Fitting a nanobody to the Defence against restriction A C-terminal domain-containing protein

How do you grip a surface made largely of prolines, a methionine, a glycine and the edge of a strand, with charged side chains around its rim? That is the problem posed by this site on our target, the Defence against restriction A C-terminal domain-containing protein.

Here is the target sequence: MRYRYWFALRPPMPGAVPKRNLENVTSFGKRTYRYEVNREVWGYADYSEPLTDKEVAEYELVKGGEVHD

Our binder, a nanobody, starts as: EVQLVESGGGLVQPGGSLTLSCAASGFTFSLYEMAWYRQAPGKKRELVAYIDTGGDTLYMKSVKGRFTISRDNAKNSVYLQMNSLRAEDTAVYYCAAWNRPTRTDYWGQGTLVTVSS

Here is the predicted structure of the unmutated complex.
């Protein structure tokens, strides 16, 4: 199980995400509409444990949902 | 003009090793965080490894223990040592640079790594 956070306010940048429990960072290369969050996003980062609300705000992420492989 | 130029890609057998290099110019290299991304055919471009300005590193699980990112600020270069290569490592590998204060990113054009018998 993964917890997905979207880059809606800025592009995905490796040094600008929490590193703890990070499983992947995916870049679309440009803003792309995603129905999962009903907005344009540059990509997402997946974590093995949920981020805190403080981490989400500090890193300008948009909380997504749980992702199953 | 800003340039990131990757090199060192090629054809290698499973279990083999390659060293990728990325030469940077046109910006103050020591102030940039550096990363390697990769993109396999038909797939999204995904982070592989990251190194900050202080030398701290981060690796994705799929490569941890097999790949090593390093940087040489005197040579304006970042490297990816890839060991124990597998077929799933086949991809175009991109060097990326990020300057957090200016929110500026730069990308190279990529170097192809093919892992095949």
């Amino acid at each position: 199980m993964r917890y997905r956070y979207w880059f809606a306010l800025r592009p995905p940048m490796p040094g600008a995400v929490p590193k703890r429990n990070l499983e992947n960072v995916t870049s679309f290369g440009k803003r792309t509409y995603r129905y999962e969050v009903n907005r344009e996003v540059w990509g997402y980062a997946d974590y093995s444990e949920p981020l805190t609300d403080k981490e989400v705000a500090e890193y300008e992420l948009v909380k997504g949902g749980e992702v199953h492989d | 003009e800003v340039q990131l130029v990757e090199s060192g890609g090629g054809l290698v057998q499973p279990g083999g090793s390659l060293t990728l290099s990325c030469a940077a110019s046109g910006f103050t290299f020591s102030l940039y965080e550096m990363a390697w991304y990769r993109q396999a055919p038909g797939k999204k471009r995904e982070l592989v490894a990251y190194i900050d300005t202080g030398g701290d590193t981060l690796y994705m699980k799929s490569v941890k223990g097999r790949f090593t990112i390093s940087r040489d600020n005197a040579k304006n270069s970042v490297y990816l040592q890839m060991n124990s290569l597998r077929a799933e490592d086949t991809a175009v590998y991109y060097c990326a640079a990020w300057n957090r204060p200016t929110r500026t990113d730069y990308w190279g054009q990529g170097t192809l790594v093919t892992v095949s018998s």

Numbering is sequential along each chain, with no antibody scheme. Every structure and binding outcome here is a computational estimate, and none has been measured.

We begin with G54D/T104E. Binder Gly54 in CDR2 and Thr104 in CDR3 make no lasting contact with the target. The mutant is predicted to perform like the starting design, which we keep. Neither new acid engages the target, which may be why so little happens.

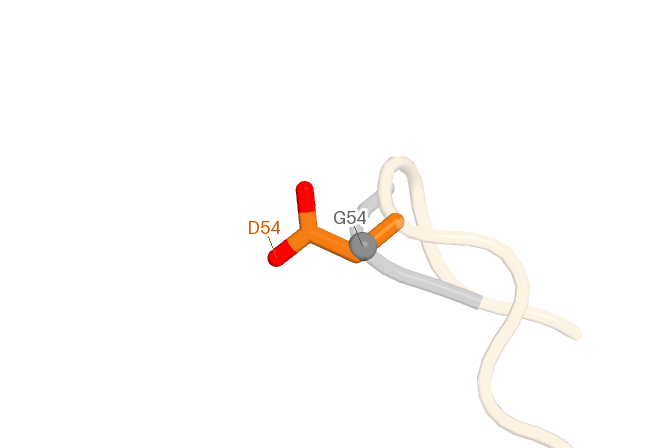
G54D, with no target residue near enough to draw; close-ups show old side chains gray, new ones orange and target residues blue. These views use one predicted model apiece and draw its polar contacts as dashes; the text follows the consensus of the predictions, so the two can differ.

Next comes D52N/R100A/R103D. Binder Asp52 in CDR2 forms a salt bridge with target Lys19. In CDR3, Arg100 has no steady partner, while Arg103 pairs with target Glu60 and lies against target Arg10. The changes are predicted to destabilize the complex. No reliable pose emerges, so blaming the removal of the salt-bridging charges is only a guess.

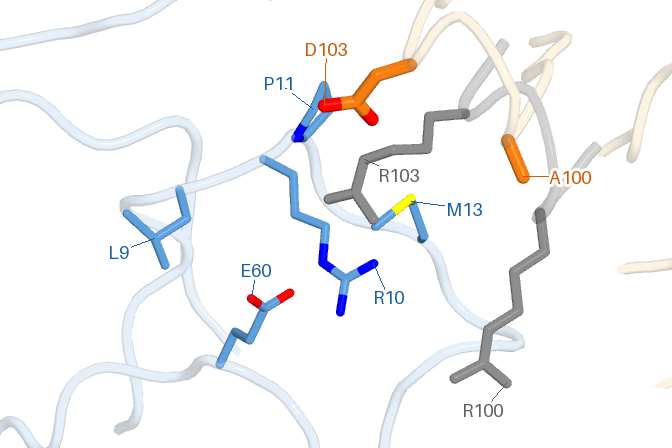
R103D and R100A, with target Arg10, Pro11 and Glu60.

T53I alters a binder CDR2 threonine that has no steady partner. Predicted binding resembles that of the starting design, which stays. The isoleucine also finds nothing to hold, and binder Tyr37 leaves target Pro14 at no apparent cost.

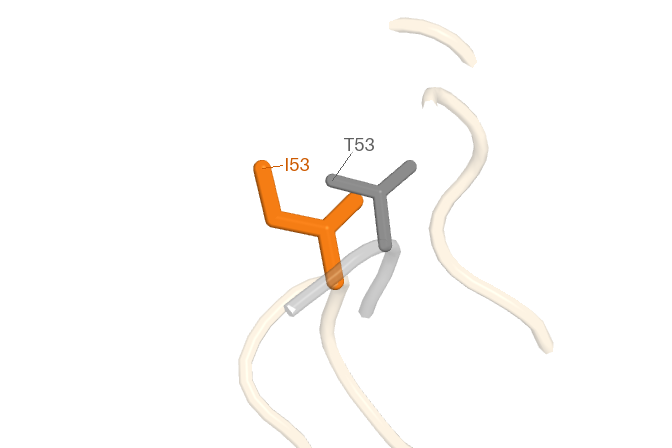
T53I, with no target residue close enough to draw.

Now consider R103L/D105H in CDR3. Binder Arg103 sits between attraction to target Glu60 and repulsion from target Arg10, while binder Asp105 has no regular contact. The pair makes the binder far stickier in the model, and this becomes the best design so far. Leu103 grazes target Pro11, and His105 rests on it. Binder Trp98, Arg100 and Trp107 gain contacts with target Pro11, Gly15 and Ser27 respectively, though some packing on target Pro14 goes. Relief of charge repulsion is a plausible cause, but this mutant cannot separate the two changes.

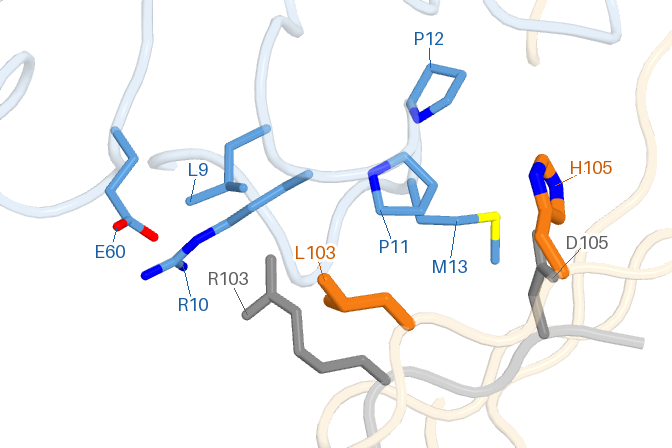
R103L/D105H, with target Leu9, Arg10, Pro11 and Glu60.

On that background we try N99S/R100P/T104E. Of these CDR3 residues, only Arg100 touches the target, lying against Gly15 and hydrogen bonding to its backbone. The mutant is predicted to outperform the best design so far, and all three changes carry forward. None of the new residues holds the target, so contacts do not explain the gain. Proline may help by stiffening the loop.

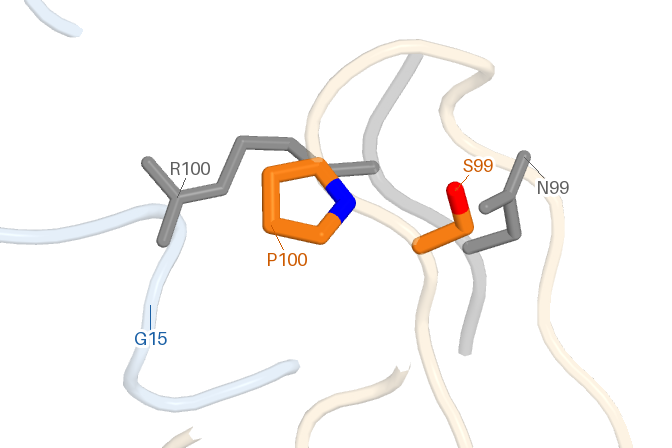
R100P and N99S, with target Gly15.

Y50V replaces a CDR2 tyrosine that spans target Pro14, Gly15 and Lys19. The change greatly destabilizes the modelled complex. Valine reaches only Pro14, and binder Ala96 loses target Met13. A short, branched side chain apparently cannot cover what the broad ring does.

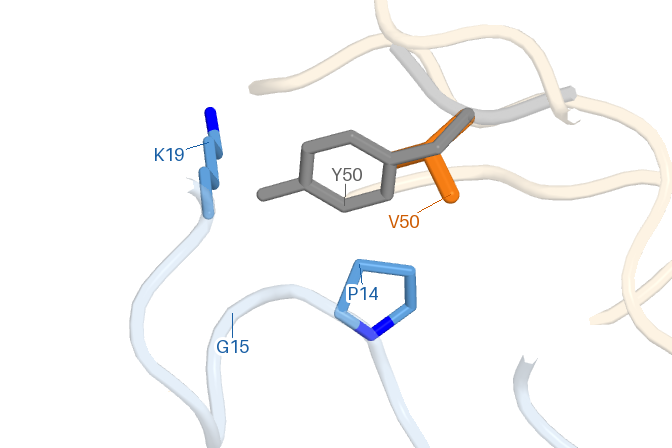
Y50V, with target Pro14, Gly15 and Lys19.

Y50V/W98V/H105L combines that change with two in CDR3, where Trp98 covers target Pro11, Met13, Gly15 and Ala16, and His105 meets target Pro11 and Trp42. Predicted binding falls far behind the best design so far. Val50 keeps only target Pro14, Val98 only Met13, and Leu105 only Pro11, while binder Tyr37 loses its hydrogen bond to the backbone of target Pro12. Hydrophobicity alone seems a poor substitute for ring surface, though Y50V could account for much of the drop.

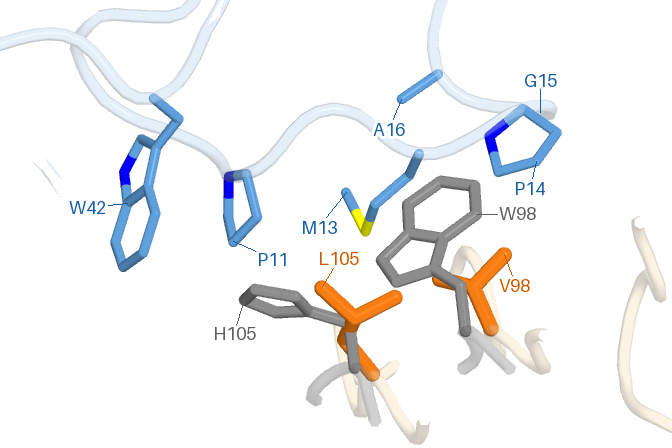
W98V and H105L, with target Pro11, Met13, Gly15, Ala16 and Trp42.

Y50I/L58Y changes two CDR2 residues that both rest on target Pro14 and Lys19, with Tyr50 also covering target Gly15. The binder is predicted to become much less sticky. The pose shifts, and both new side chains keep Lys19 but lose Pro14. A new salt bridge from binder Glu33 to target Lys19 does not make up the difference. A ring at position 58 seems unable to stand in for one at 50.

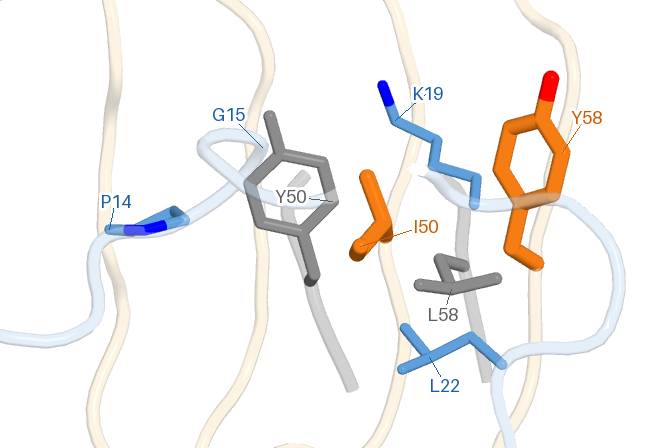
Y50I/L58Y, with target Pro14, Gly15, Lys19 and Leu22.

In E33S/A97I, the old residues make only glancing contacts, CDR1 Glu33 with target Gly15 and CDR3 Ala97 with target Met13. This mutant is predicted to perform far below the best design so far. It has no dependable pose to inspect. Isoleucine might crowd the base of CDR3, but either change could be responsible.

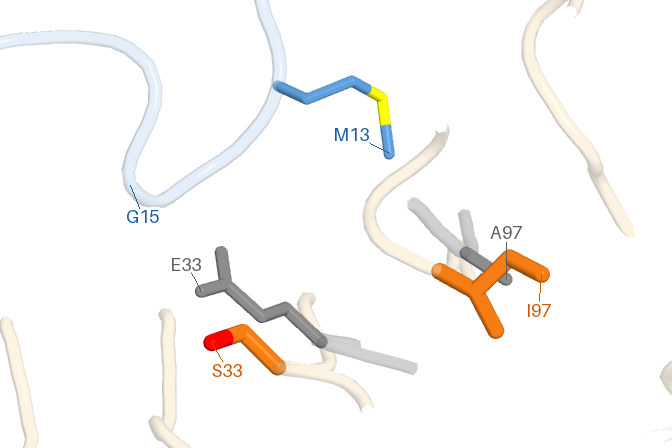
E33S/A97I, with target Met13 and Gly15.

Now take T53E/E104V/H105D. Binder Thr53 and Glu104 have no steady partners, while His105 lies against target Pro11 and Trp42. The computed result is a much less stable complex. Asp105 only brushes Pro11, and binder Leu103 picks up target Arg10. Losing the histidine's packing is one candidate, but three simultaneous changes leave the cause open.

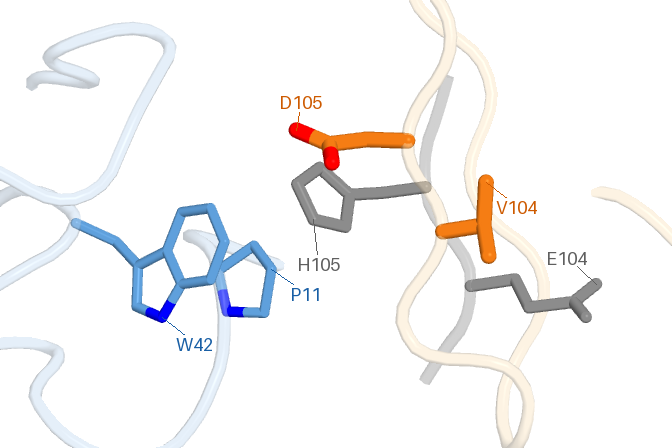
H105D and E104V, with target Pro11 and Trp42.

L58F enlarges the CDR2 leucine that touches target Pro14 and Lys19. Predicted binding trails that of the best design so far. Phenylalanine keeps Lys19 but trades Pro14 for target Leu22. Binder Lys61 gains a salt bridge to target Glu23, while contacts with target Met13, Gly15 and Val25 are lost. The ring may favor the rim of the site at the expense of its centre.

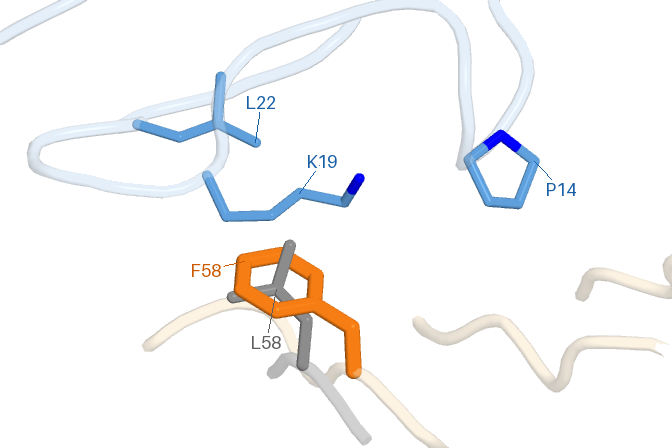
L58F, with target Pro14, Lys19 and Leu22.

S99N/H105D restores two starting residues in CDR3. Ser99 has no lasting contact, and His105 sits on target Pro11 and Trp42. In the model, the pair leaves the binder less sticky. Asn99 finds no partner, and Asp105 keeps Pro11 without Trp42. The cost could lie in that lost contact or in the shape of the loop.

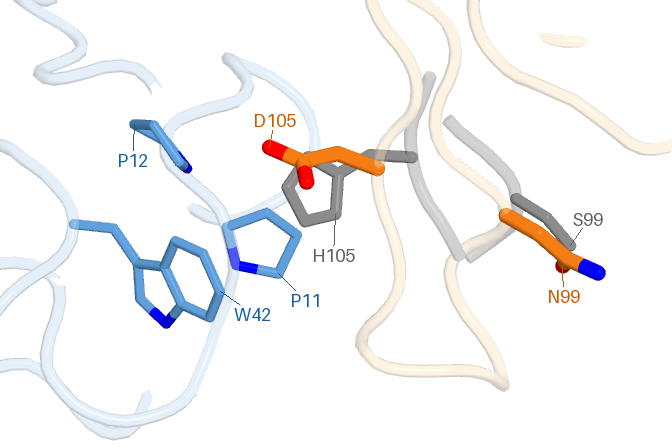
S99N/H105D, with target Pro11, Pro12 and Trp42.

A35W puts tryptophan in place of a CDR1 alanine that rests against target Met13. The mutant is predicted to underperform the best design so far by a wide margin, and cannot be placed on the target with confidence. Probably a space that suits a methyl group has no room for an indole.

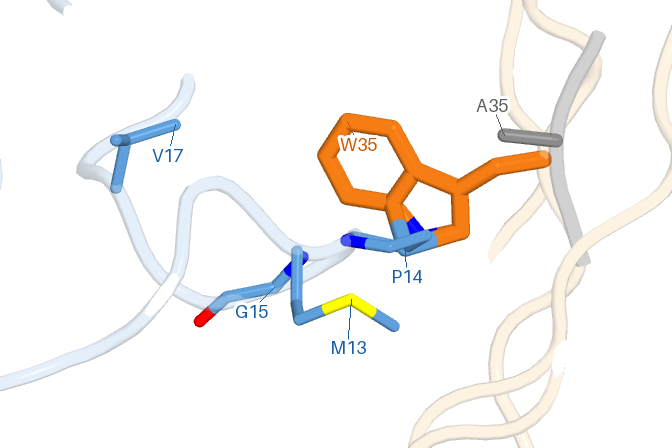
A35W, with target Met13, Pro14, Gly15 and Val17.

With E33L/W98V, we change binder Glu33, which skims target Gly15, and binder Trp98, which spreads over target Pro11, Met13, Gly15 and Ala16. The changes are expected to destabilize the complex severely. No trustworthy pose results. Loss of the large ring is a likely contributor, although its effect is not isolated.

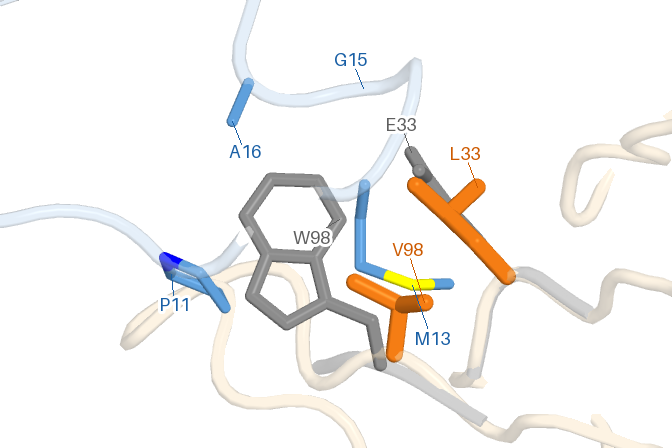
E33L/W98V laid onto the earlier design's pose, with target Pro11, Met13, Gly15 and Ala16.

Next is L103R/H105D. Binder Leu103 lightly touches target Pro11, and His105 contacts target Pro11 and Trp42. Predicted binding falls far short of the best design so far. Arg103 regains its salt bridge to target Glu60 but again sits beside target Arg10. Asp105 only grazes target Pro11 and Met13, and binder Trp98 loses Pro11. Repulsion between the arginines may unsettle the neighbouring packing.

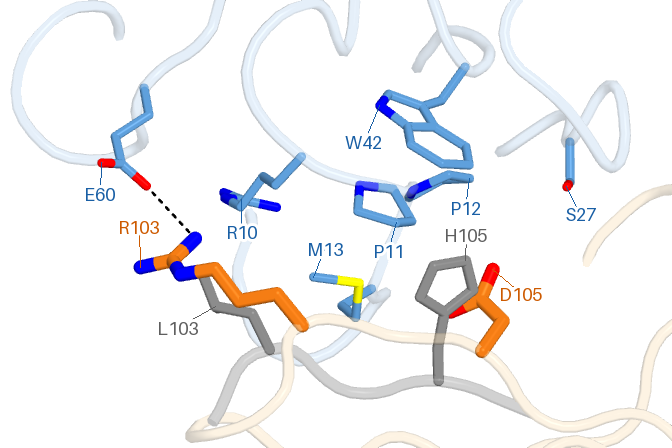
L103R/H105D, with target Arg10, Pro11, Trp42 and Glu60.

Now H105D comes alone, replacing the binder ring that meets target Pro11 and Trp42. It renders the binder stickier in the prediction, and we carry it forward. Asp105 still rests on Pro11, binder Glu33 gains a hydrogen bond to the backbone of target Gly15, and binder Lys44 loses target Phe28. The new hydrogen bond may contribute to the gain.

This recasts the earlier mutants containing H105D. Their losses now point to the accompanying changes: L103R, S99N and the T53E/E104V pair. It also suggests that leucine drove the gain from R103L/D105H.

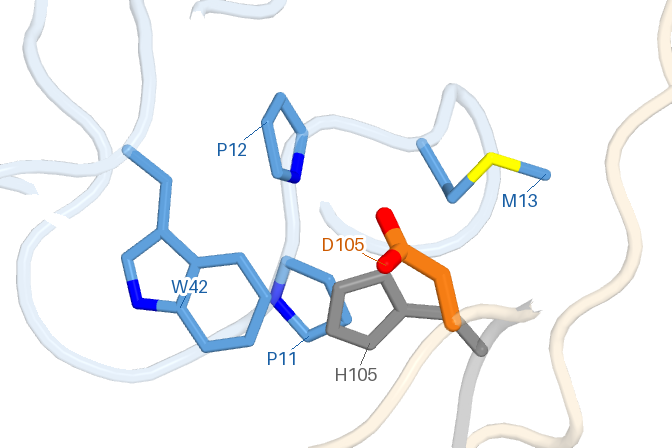
H105D, with target Pro11, Pro12, Met13 and Trp42.

From there we try A97L/W98A in CDR3. Ala97 just reaches target Met13, while Trp98 covers target Pro11, Met13, Gly15 and Ala16. The mutant is predicted to do far worse than the best design so far. Leu97 has no steady partner and Ala98 hardly reaches Met13. Binder Glu33 and Tyr37 both lose their hydrogen bonds to the target backbone. Extra bulk next door apparently cannot replace the tryptophan.

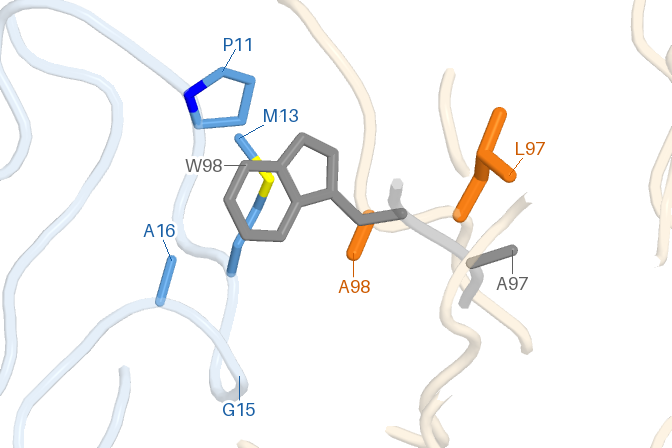
A97L/W98A, with target Pro11, Met13, Gly15 and Ala16.

P100A/E104T changes binder Pro100, which has no lasting contact, and Glu104, which skims target Pro11 and Trp42. The pair strongly destabilizes the modelled complex. Neither new residue engages the target. Binder Leu103 loses target Leu9, and binder Lys44 regains target Phe28 but approaches the like charge of target Arg34. A change in loop shape is plausible, though we cannot assign it to either position.

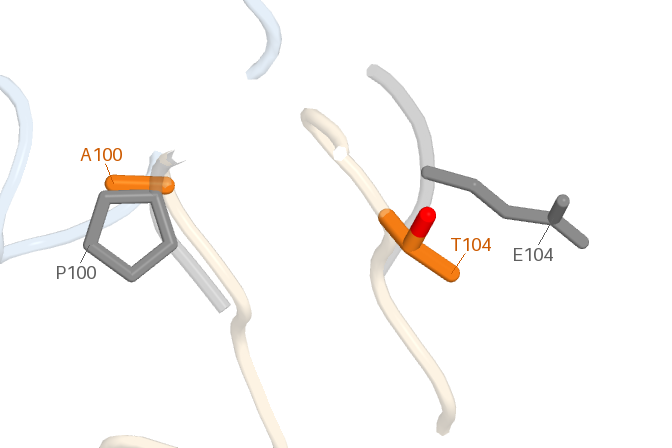
P100A/E104T, with the old binder laid onto the new pose and no target residue near enough to draw.

The best design overall is the one produced by H105D alone, and it is predicted to bind far better than the start. With position 105 back to aspartate, its net changes are N99S/R100P/R103L/T104E, all in CDR3.

Its sequence is: EVQLVESGGGLVQPGGSLTLSCAASGFTFSLYEMAWYRQAPGKKRELVAYIDTGGDTLYMKSVKGRFTISRDNAKNSVYLQMNSLRAEDTAVYYCAAWSPPTLEDYWGQGTLVTVSS

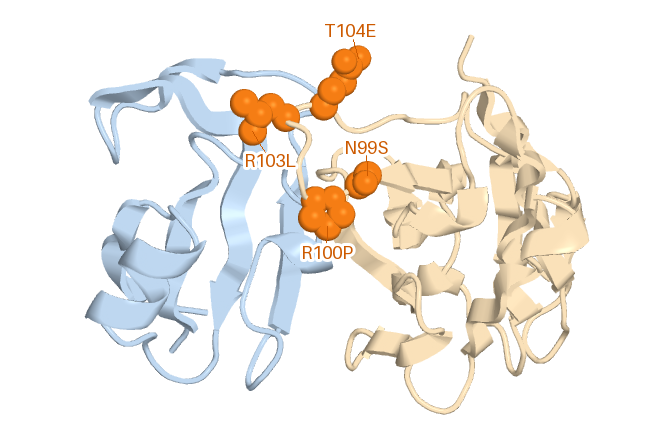
The final complex, with the target pale blue, the binder pale orange and side chains that differ from the start as orange spheres.

So what does this target want? The predictions favor broad aromatic side chains over its proline-rich stretch: binder Tyr50 on target Pro14 and Lys19, and probably Trp98, never changed alone, across target Pro11, Met13, Gly15 and Ala16. Hydrogen bonds surround that packing. Binder Glu33 and Tyr37 reach the backbone of target Gly15 and Pro12, while framework Arg45 and Leu47 pair backbone to backbone with target Ser27 and Val25.

Elsewhere on the binder, the predictions favor a small residue at 35, leucine over a ring at 58, uncharged leucine at 103 against target Leu9, and aspartate over histidine at 105. They also favor keeping Ser99 and the Pro100 and Glu104 pair, which hardly touch the target but may shape CDR3. They argue against shrinking the central aromatics, crowding target Met13, or placing arginine beside target Arg10, even when it earns a salt bridge.